# Shaping an antibody against a DUF3870 protein

The starting design is an antibody Fv, a pair of heavy and light variable domains, set against a DUF3870 domain-containing protein from a Bacillota bacterium. Every structure and binding effect described here is a computational prediction, not a measurement.

Target: MPVGGRRVKTYYIVGDAQVASNNPIQQQYGAFFVGLEVNVHGHIIEASCNAILPLTRDFVRRLLVGRNINDIEEICADVDRYYHGSSQRTIIVALKDAHKKYSSKIASQREN

Starting design: VH: EVQLVESGGGLVQPGGSLRLSCATSGYGFDLYVSHWMRQAPGKGLEWVAGIRPAFDVTSYADSVKGRFTISVDKSKNTLYLQMNSLRAEDTAVYYCARPTPIEDGGLLVNVIVWGQGTLVTVSS VL: DIQMTQSPSSLSASVGDRVTITCRASQDIKKSLNWYQQKPGKAPKLLIYYADNLLSGVPSRFSGSGSGTDYTLTISSLQPEDFATYYCQQDRGIRLTFGAGTKVEIK

The two are predicted to dock like this:
Amino acid sequence: MPVGGRRVKTYYIVGDAQVASNNPIQQQYGAFFVGLEVNVHGHIIEASCNAILPLTRDFVRRLLVGRNINDIEEICADVDRYYHGSSQRTIIVALKDAHKKYSSKIASQREN
Amino acid sequence: EVQLVESGGGLVQPGGSLRLSCATSGYGFDLYVSHWMRQAPGKGLEWVAGIRPAFDVTSYADSVKGRFTISVDKSKNTLYLQMNSLRAEDTAVYYCARPTPIEDGGLLVNVIVWGQGTLVTVSS
Amino acid sequence: DIQMTQSPSSLSASVGDRVTITCRASQDIKKSLNWYQQKPGKAPKLLIYYADNLLSGVPSRFSGSGSGTDYTLTISSLQPEDFATYYCQQDRGIRLTFGAGTKVEIK
Repeated sequence: MPVGGRRVKTYYIVGDAQVASNNPIQQQYGAFFVGLEVNVHGHIIEASCNAILPLTRDFVRRLLVGRNINDIEEICADVDRYYHGSSQRTIIVALKDAHKKYSSKIASQREN
Repeated sequence: EVQLVESGGGLVQPGGSLRLSCATSGYGFDLYVSHWMRQAPGKGLEWVAGIRPAFDVTSYADSVKGRFTISVDKSKNTLYLQMNSLRAEDTAVYYCARPTPIEDGGLLVNVIVWGQGTLVTVSS
Repeated sequence: DIQMTQSPSSLSASVGDRVTITCRASQDIKKSLNWYQQKPGKAPKLLIYYADNLLSGVPSRFSGSGSGTDYTLTISSLQPEDFATYYCQQDRGIRLTFGAGTKVEIK
């Protein structure tokens, strides 16, 4: 698409988590967050986060794109198994927060 | 556009081994789960194995666990199924399949795209 | 694993009949259910995704419904080209499972 404009309906949600005060994310952003572009059924179209390292942002994107946020338990299990950094629990909290926001704000609308 | 082409099927004796390949084209091979499905003659569809390219997370149906290995070669955009200790009940058409985003009625959805299949016959 | 119990295993019906096929999941799959049509010698063709969304290009006589554990595919007026086997399939997570299939025969 050479010019801007929405061709398909999607929603943007942000899952938040508080980070430790000595964590570089806290010094730059105050909190860790993961941003998800989802459709009304919870399919994750795109994902990003405010991690400092590009490798970590790519990890989060590769973890999430193509999944459904409703599979939050399996997503978090993969973080637990494969992410071995200090932000592991923070990522999991942010993802669970994103699922809660999807469930309360977007999923209820599809029942029409 | 995603296209999937299976190869490597054939006749093999019980206890033997065979490696299936699925050449893929298109964006997203490093993002989306890839699957192998199968269908024995006159029988229903069965999921065999899946691999999520991030961290090579694999999962297997109980009927093949320990005998089959799913893998990917991201540099060649190729999915593999290594089948060892083959049994007569493994005789089937094997399909590769991958969730792929498509536009449908103004909504972007992931639907599974299937290859055409490759026949594996396990027989004396 | 999530088991998918599909019924009936087969049925015979006349052109114009309403056909109903059911699937029950062993646990809540939150509408993560697809319906496929398969004709002999061909790969499965997607009809319905996310329980009740008709894929563009699929005839409007096909519809899906259900939530939780109970799901239904309906063909409102059976046509000769609808002779096929139909499968439900859940896609919660990486492990997929299929119903056993329903063979629809035209009298």

Numbering runs sequentially along each chain, without an antibody numbering scheme. Antibody residues are labelled heavy or light.

The heavy CDR-H3 loop lies along target V8, K9, N39, V40 and I45. In CDR-H2, heavy F55 rests against target F59 and Y82, while heavy R52 forms a salt bridge with target D78. The light chain reaches target H41 and R110 through CDR-L2, and target N70, D71 and E74 through CDR-L3. Each trial is compared with the incumbent, the best design so far.

## Trial 1

Q: Light Y50 lies against target H41 and hydrogen-bonds to target R110, light N53 grazes target H41, and light R92 bonds to target N70 and D71. Would you keep light Y50→N + N53→A + R92→K or drop it?

A: Keep it; predicted binding improves greatly, and this becomes the incumbent. Light N50 stays against target H41 and hydrogen-bonds to target H43 and, through backbone, target R110. Light A53 and K92 make only glancing contact. A compact polar residue plausibly suits the histidines better than a bulky ring, though no change is tested alone.

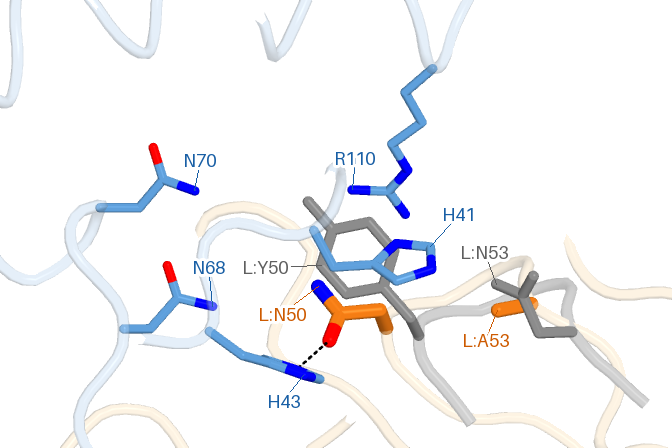
Light Y50→N + N53→A near target H41, H43 and R110, with old side chains gray, new ones orange and target residues blue. Dashes in these pictures mark polar contacts in a single prediction; only those that persist from model to model count as bonds in the text.

## Trial 2

Q: Heavy R52 lies against like-charged target R67, heavy N110 contacts target H43, and light K30 bonds to target N70 and E73. What's the binding verdict on heavy R52→Y + heavy N110→E + light K30→Y?

A: Unfavorable: much weaker predicted binding. The variant finds no reliable placement, so its contacts are unknown. Removing two positive charges and adding a negative one may sit badly with the target's acidic patch.

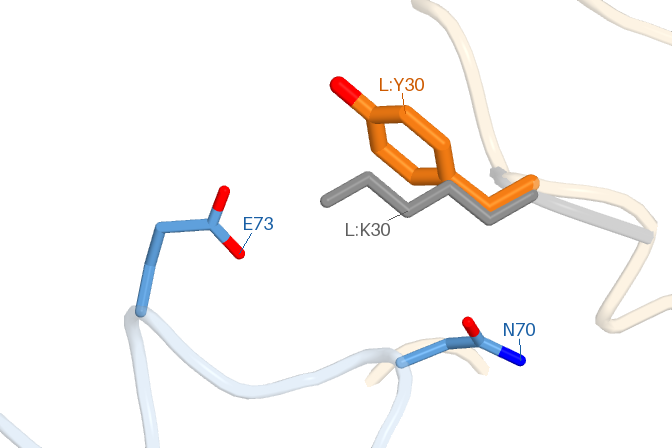
Light K30→Y, overlaid on the incumbent's pose, beside target N70 and E73.

## Trial 3

Q: Heavy F55 nestles against target F59, R62 and Y82. If the heavy F55→Y variant were made, would it lose grip on the target?

A: No, its predicted grip stays about the same, and the incumbent stands. Heavy Y55 touches target F59 and L63 and hydrogen-bonds to their backbone, but leaves target R62 and Y82. The gains and losses seem to cancel.

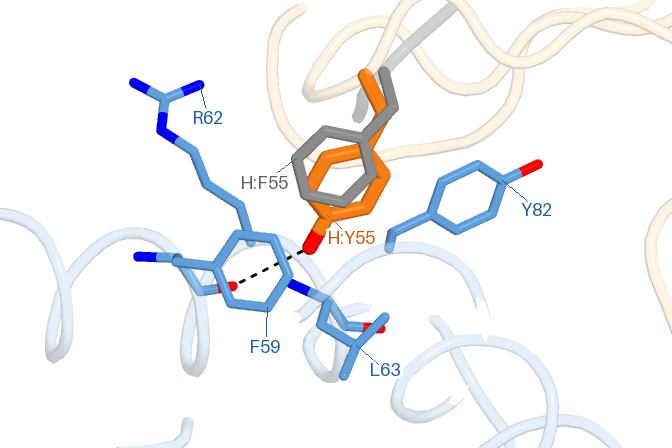
Heavy F55→Y among target F59, R62, L63 and Y82.

## Trial 4

Q: Heavy F55 touches target F59, R62 and Y82, heavy N110 meets target H43, and light K30 pairs with target E73. Would you keep heavy F55→D + heavy N110→T + light K30→H or drop it?

A: Drop it; predicted binding suffers badly, and no dependable pose emerges. Aspartate is a poor chemical match for an aromatic patch, but either other change could also be responsible.

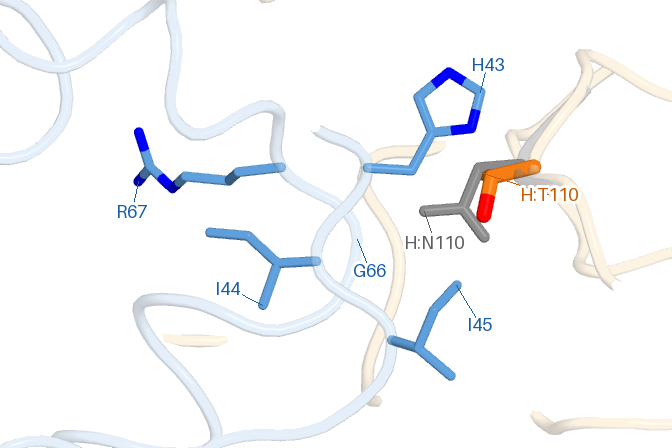
Heavy N110→T, overlaid on the incumbent's pose, near target H43, I44 and I45.

## Trial 5

Q: Heavy A54 touches target R62, heavy E103 touches target V8 and forms a salt bridge with target R6, and light Y49 rests on target H43. What's the binding verdict on heavy A54→Y + heavy E103→I + light Y49→H?

A: Unfavorable: weaker predicted binding. Heavy Y54 and I103 keep their packing partners, but the salt bridge disappears, and light H49 merely brushes target H41. Heavy Y27 also loses hydrogen bonds to target E46 and R61. These losses probably outweigh the contacts gained elsewhere.

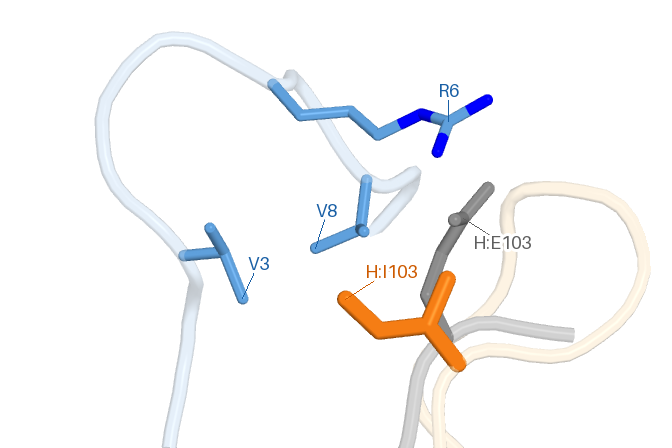
Heavy E103→I near target V3, R6 and V8.

## Trial 6

Q: Heavy R52 lies against target R67, heavy E103 meets target R6 and V8, and light Y49 touches target H43. Would heavy R52→K + heavy E103→D + light Y49→D lose grip on the target?

A: Yes, its predicted grip loosens sharply, leaving no trustworthy pose. The heavy changes preserve charge but shorten reach, while the light change swaps a ring for an acid. Their effects cannot be separated.

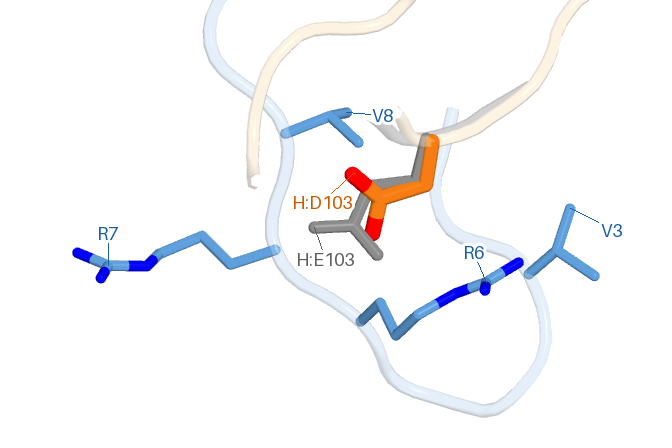
Heavy E103→D near target R6, R7 and V8.

## Trial 7

Q: Heavy P101, in CDR-H3, has no lasting contact with the target. Would you keep heavy P101→L or drop it?

A: Keep it; predicted binding improves, making this the incumbent. Heavy L101 reaches target I45, while heavy L108 gains target T10 and heavy F55 gains target L63. Leucine likely extends the hydrophobic packing on this strand, and removing proline may let the loop settle differently.

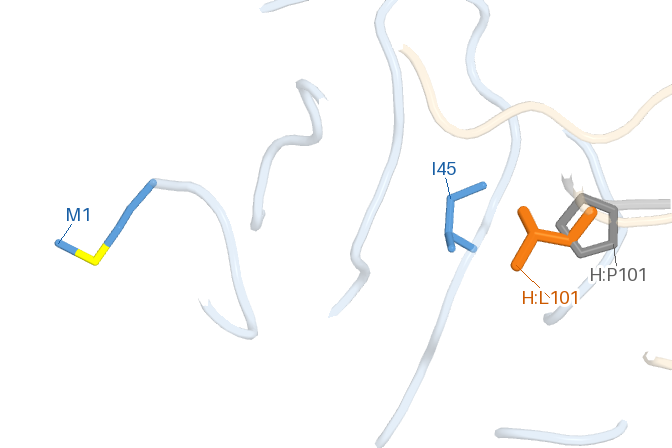
Heavy P101→L near target M1 and I45.

## Trial 8

Q: Heavy V57 touches target Y82, heavy V109 touches target H43, and light N50 engages target H41, H43 and R110. What's the binding verdict on heavy V57→K + heavy V109→I + light N50→Y?

A: Unfavorable: much weaker predicted binding. Heavy K57 gains a salt bridge with target D78 but approaches like-charged target R81. Heavy I109 only skims target N39 and H43, and light Y50 lacks the asparagine's hydrogen bonds. Heavy N110 also loses a bond to the backbone of target I44. A looser fit around target H43 may be the main cost.

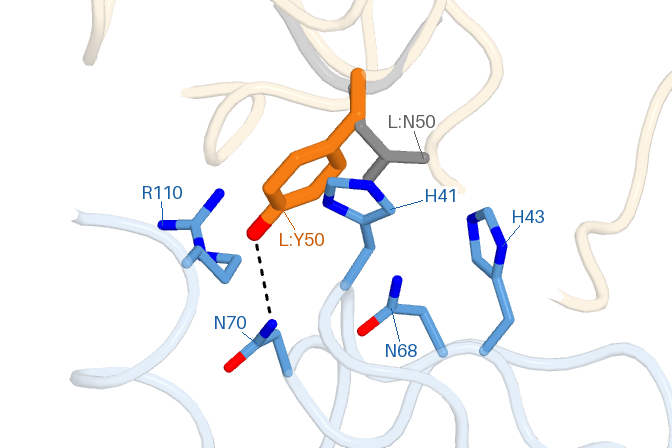
Light N50→Y near target H41, H43 and R110.

## Trial 9

Q: Heavy F55 now sits against target F59, L63 and Y82. If heavy F55→W were made, would it lose grip on the target?

A: Yes, its predicted grip loosens. Heavy W55 trades target Y82 for R62, and heavy N110 loses its bond to target I44. Tyrosine also leaves target Y82 without a net cost, so the trouble may be tryptophan's bulk, with no hydrogen bonds to compensate.

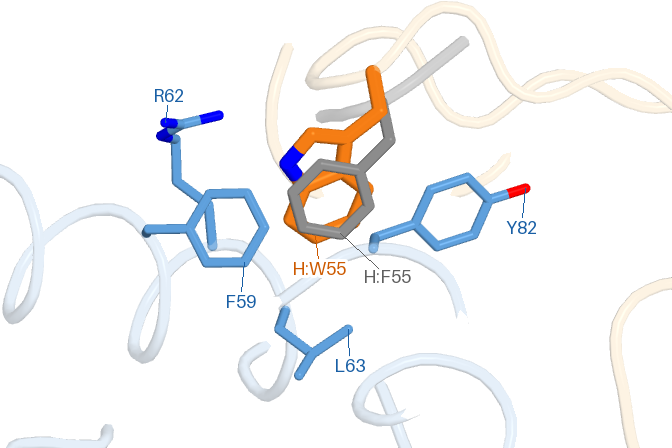
Heavy F55→W among target F59, R62, L63 and Y82.

## Trial 10

Q: Heavy L107 touches target K9, heavy L108 covers target V8, T10 and I45, and heavy N110 bonds to target H43 and I44. Would you keep heavy L107→I + L108→Y + N110→Y or drop it?

A: Either way; predicted binding hardly shifts, so the incumbent stays. Heavy Y110 spreads across target H43, I44, I45 and G66, adding a hydrogen bond to the glycine's backbone. However, heavy I107 makes only faint contact, and heavy Y108 leaves target V8 and T10. One gain may be masking two losses.

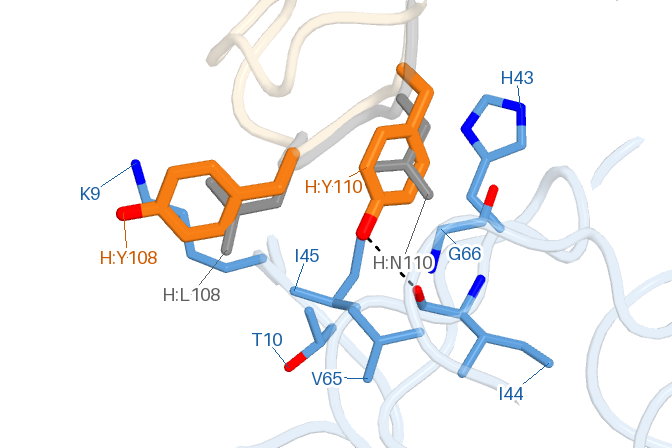
Heavy N110→Y + L108→Y near target T10, H43, I44, I45 and G66.

## Trial 11

Q: Heavy N110 bonds to target H43 and I44, light N50 bonds to target H43 and R110, and light D91 has no stable contact. What's the binding verdict on heavy N110→H + light N50→W + light D91→H?

A: Unfavorable: far weaker predicted binding. Heavy H110 touches target I45 and G66 but drops the bond to target I44. Light W50 touches target H41 and N68 without hydrogen-bonding, and light H91 remains unengaged. Added bulk apparently fails to replace the lost polar contacts.

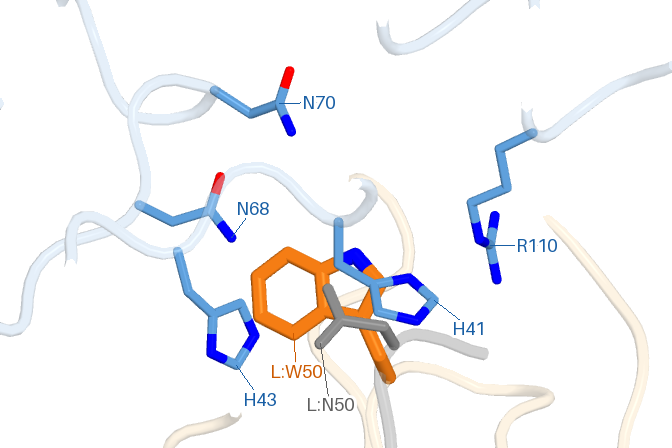
Light N50→W near target H41, H43, N68 and R110.

## Trial 12

Q: Heavy V109 presses against target H43. If heavy V109→Q were made, would it lose grip on the target?

A: Yes, its predicted grip loosens greatly. Heavy Q109 only brushes target N39 and H41, and neighboring heavy N110 loses its hydrogen bonds to target H43 and I44. The compact, hydrophobic valine probably holds this stretch of loop against the strand.

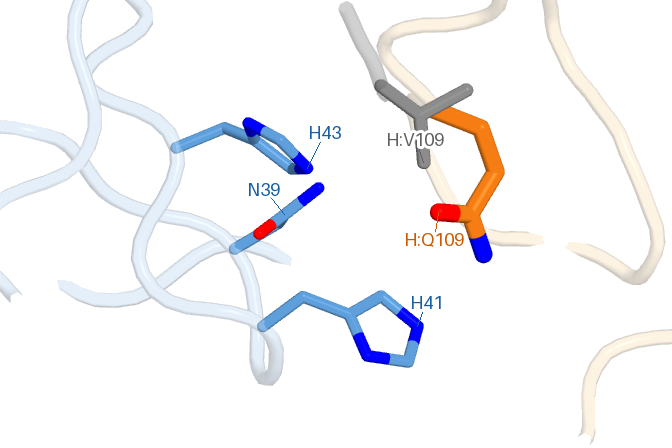
Heavy V109→Q near target N39, H41 and H43.

## Trial 13

Q: Heavy L31 touches target R62 and V65, heavy R52 touches target R67, and light N50 engages target H41, H43 and R110. Would you keep heavy L31→D + heavy R52→Y + light N50→T or drop it?

A: Drop it; predicted binding suffers severely. Three separate contact sites change together, and without a credible pose the cause remains open.

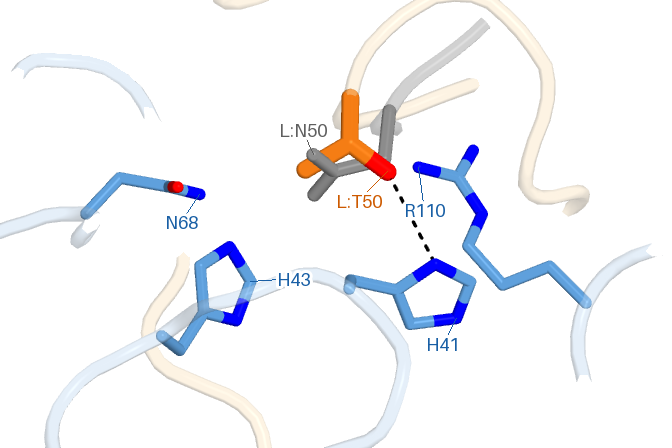
Light N50→T near target H41, H43 and R110.

## Trial 14

Q: Light Y49, a framework residue, rests on target H43. What's the binding verdict on light Y49→F?

A: Unfavorable: much weaker predicted binding. Light F49 still touches target H43 and adds H41, while heavy L108 loses target T10 and heavy N110 its bond to target I44. The contacts do not explain so large an effect, though the hydroxyl might help position CDR-H3.

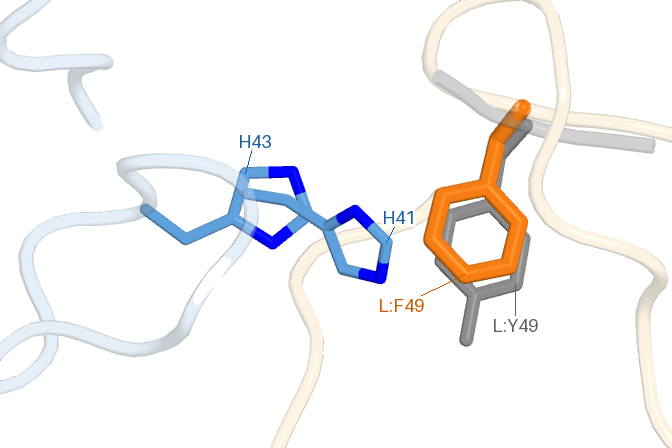
Light Y49→F beside target H41 and H43.

## Trial 15

Q: Heavy D56 has no persistent contact, heavy V57 touches target Y82, and heavy N110 bonds to target H43 and I44. Would heavy D56→G + V57→A + N110→Y lose grip on the target?

A: No, its predicted grip tightens, and it becomes the incumbent. Heavy G56 stays clear, and heavy A57 still touches target Y82. Heavy Y110 keeps the asparagine's bonds, adds one to the backbone of target G66, and covers target H43, I44, I45 and G66. Heavy R52 gains a salt bridge with target E74, and light K92 replaces light K30 at target E73. The tyrosine may pay off now that the neighboring leucines are intact, but the CDR-H2 changes could share the credit.

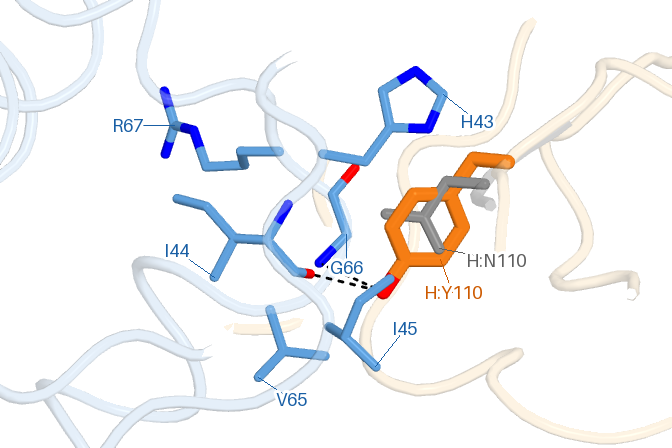
Heavy N110→Y among target H43, I44, I45 and G66.

## Trial 16

Q: Heavy P99, in CDR-H3, makes no consistent target contact. Would you keep heavy P99→L or drop it?

A: Either way; predicted binding is essentially unchanged, and the incumbent stands. Heavy L99 reaches target G66, which heavy Y32 and Y110 already cover, so it may add little.

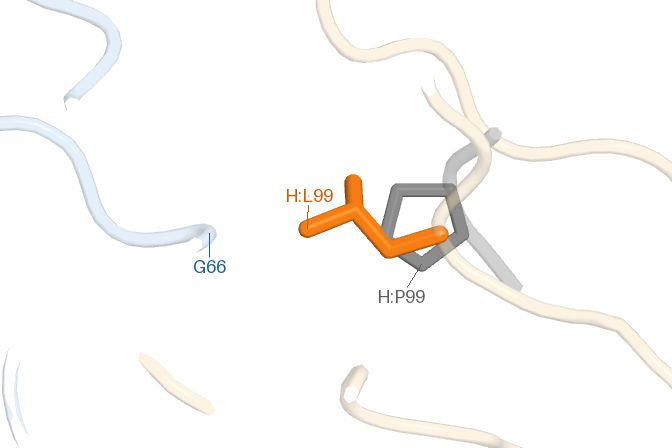
Heavy P99→L beside target G66.

## Trial 17

Q: Heavy D30, in CDR-H1, has no regular partner on the target. What's the binding verdict on heavy D30→E?

A: Indifferent: no real change in predicted binding, so the incumbent remains. Heavy E30 keeps the charge and still makes no lasting contact.

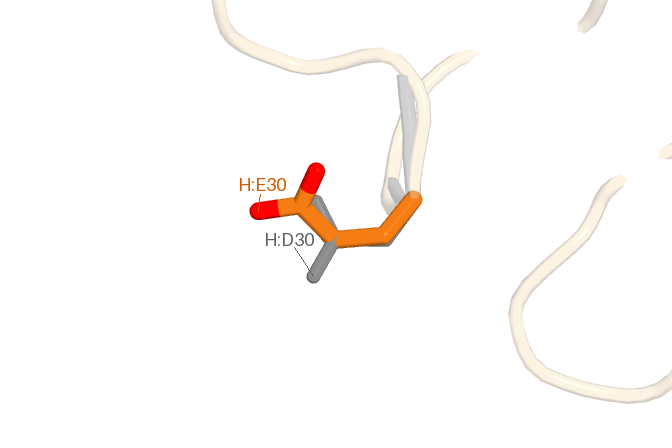
Heavy D30→E, with no target residue close enough to be drawn.

## The best design and what the target wants

The best design comes from trial 15 and carries light Y50→N + N53→A + R92→K and heavy D56→G + V57→A + P101→L + N110→Y. It is predicted to bind far better than the start, with a confidently modelled interface.

Final design: VH: EVQLVESGGGLVQPGGSLRLSCATSGYGFDLYVSHWMRQAPGKGLEWVAGIRPAFGATSYADSVKGRFTISVDKSKNTLYLQMNSLRAEDTAVYYCARPTLIEDGGLLVYVIVWGQGTLVTVSS VL: DIQMTQSPSSLSASVGDRVTITCRASQDIKKSLNWYQQKPGKAPKLLIYNADALLSGVPSRFSGSGSGTDYTLTISSLQPEDFATYYCQQDKGIRLTFGAGTKVEIK

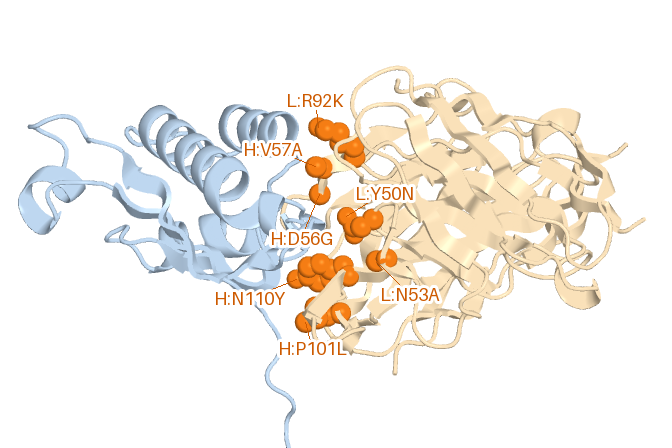
The final complex, with the target pale blue, the antibody pale orange and side chains that differ from the start as orange spheres.

The predictions favor a close fit along target H43, I44 and I45. Single changes support valine over glutamine at heavy 109, tyrosine over phenylalanine at light 49, and leucine over proline at heavy 101, although that leucine has no steady contact in the final model. Combined changes suggest a small hydrogen-bonding asparagine at light 50, a tyrosine at heavy 110 that reaches target G66, and leucines at heavy 107 and 108 for target V8, K9 and I45.

The patch around target F59, L63 and Y82 favors phenylalanine or tyrosine at heavy 55 over tryptophan. Heavy R52 and light K92 supply positive charge opposite target E74 and E73, though neither is tested alone.

The predictions argue against bulky rings at light 50, replacing light Y49, and disturbing the hydrogen bonds from heavy 110 to the target's backbone.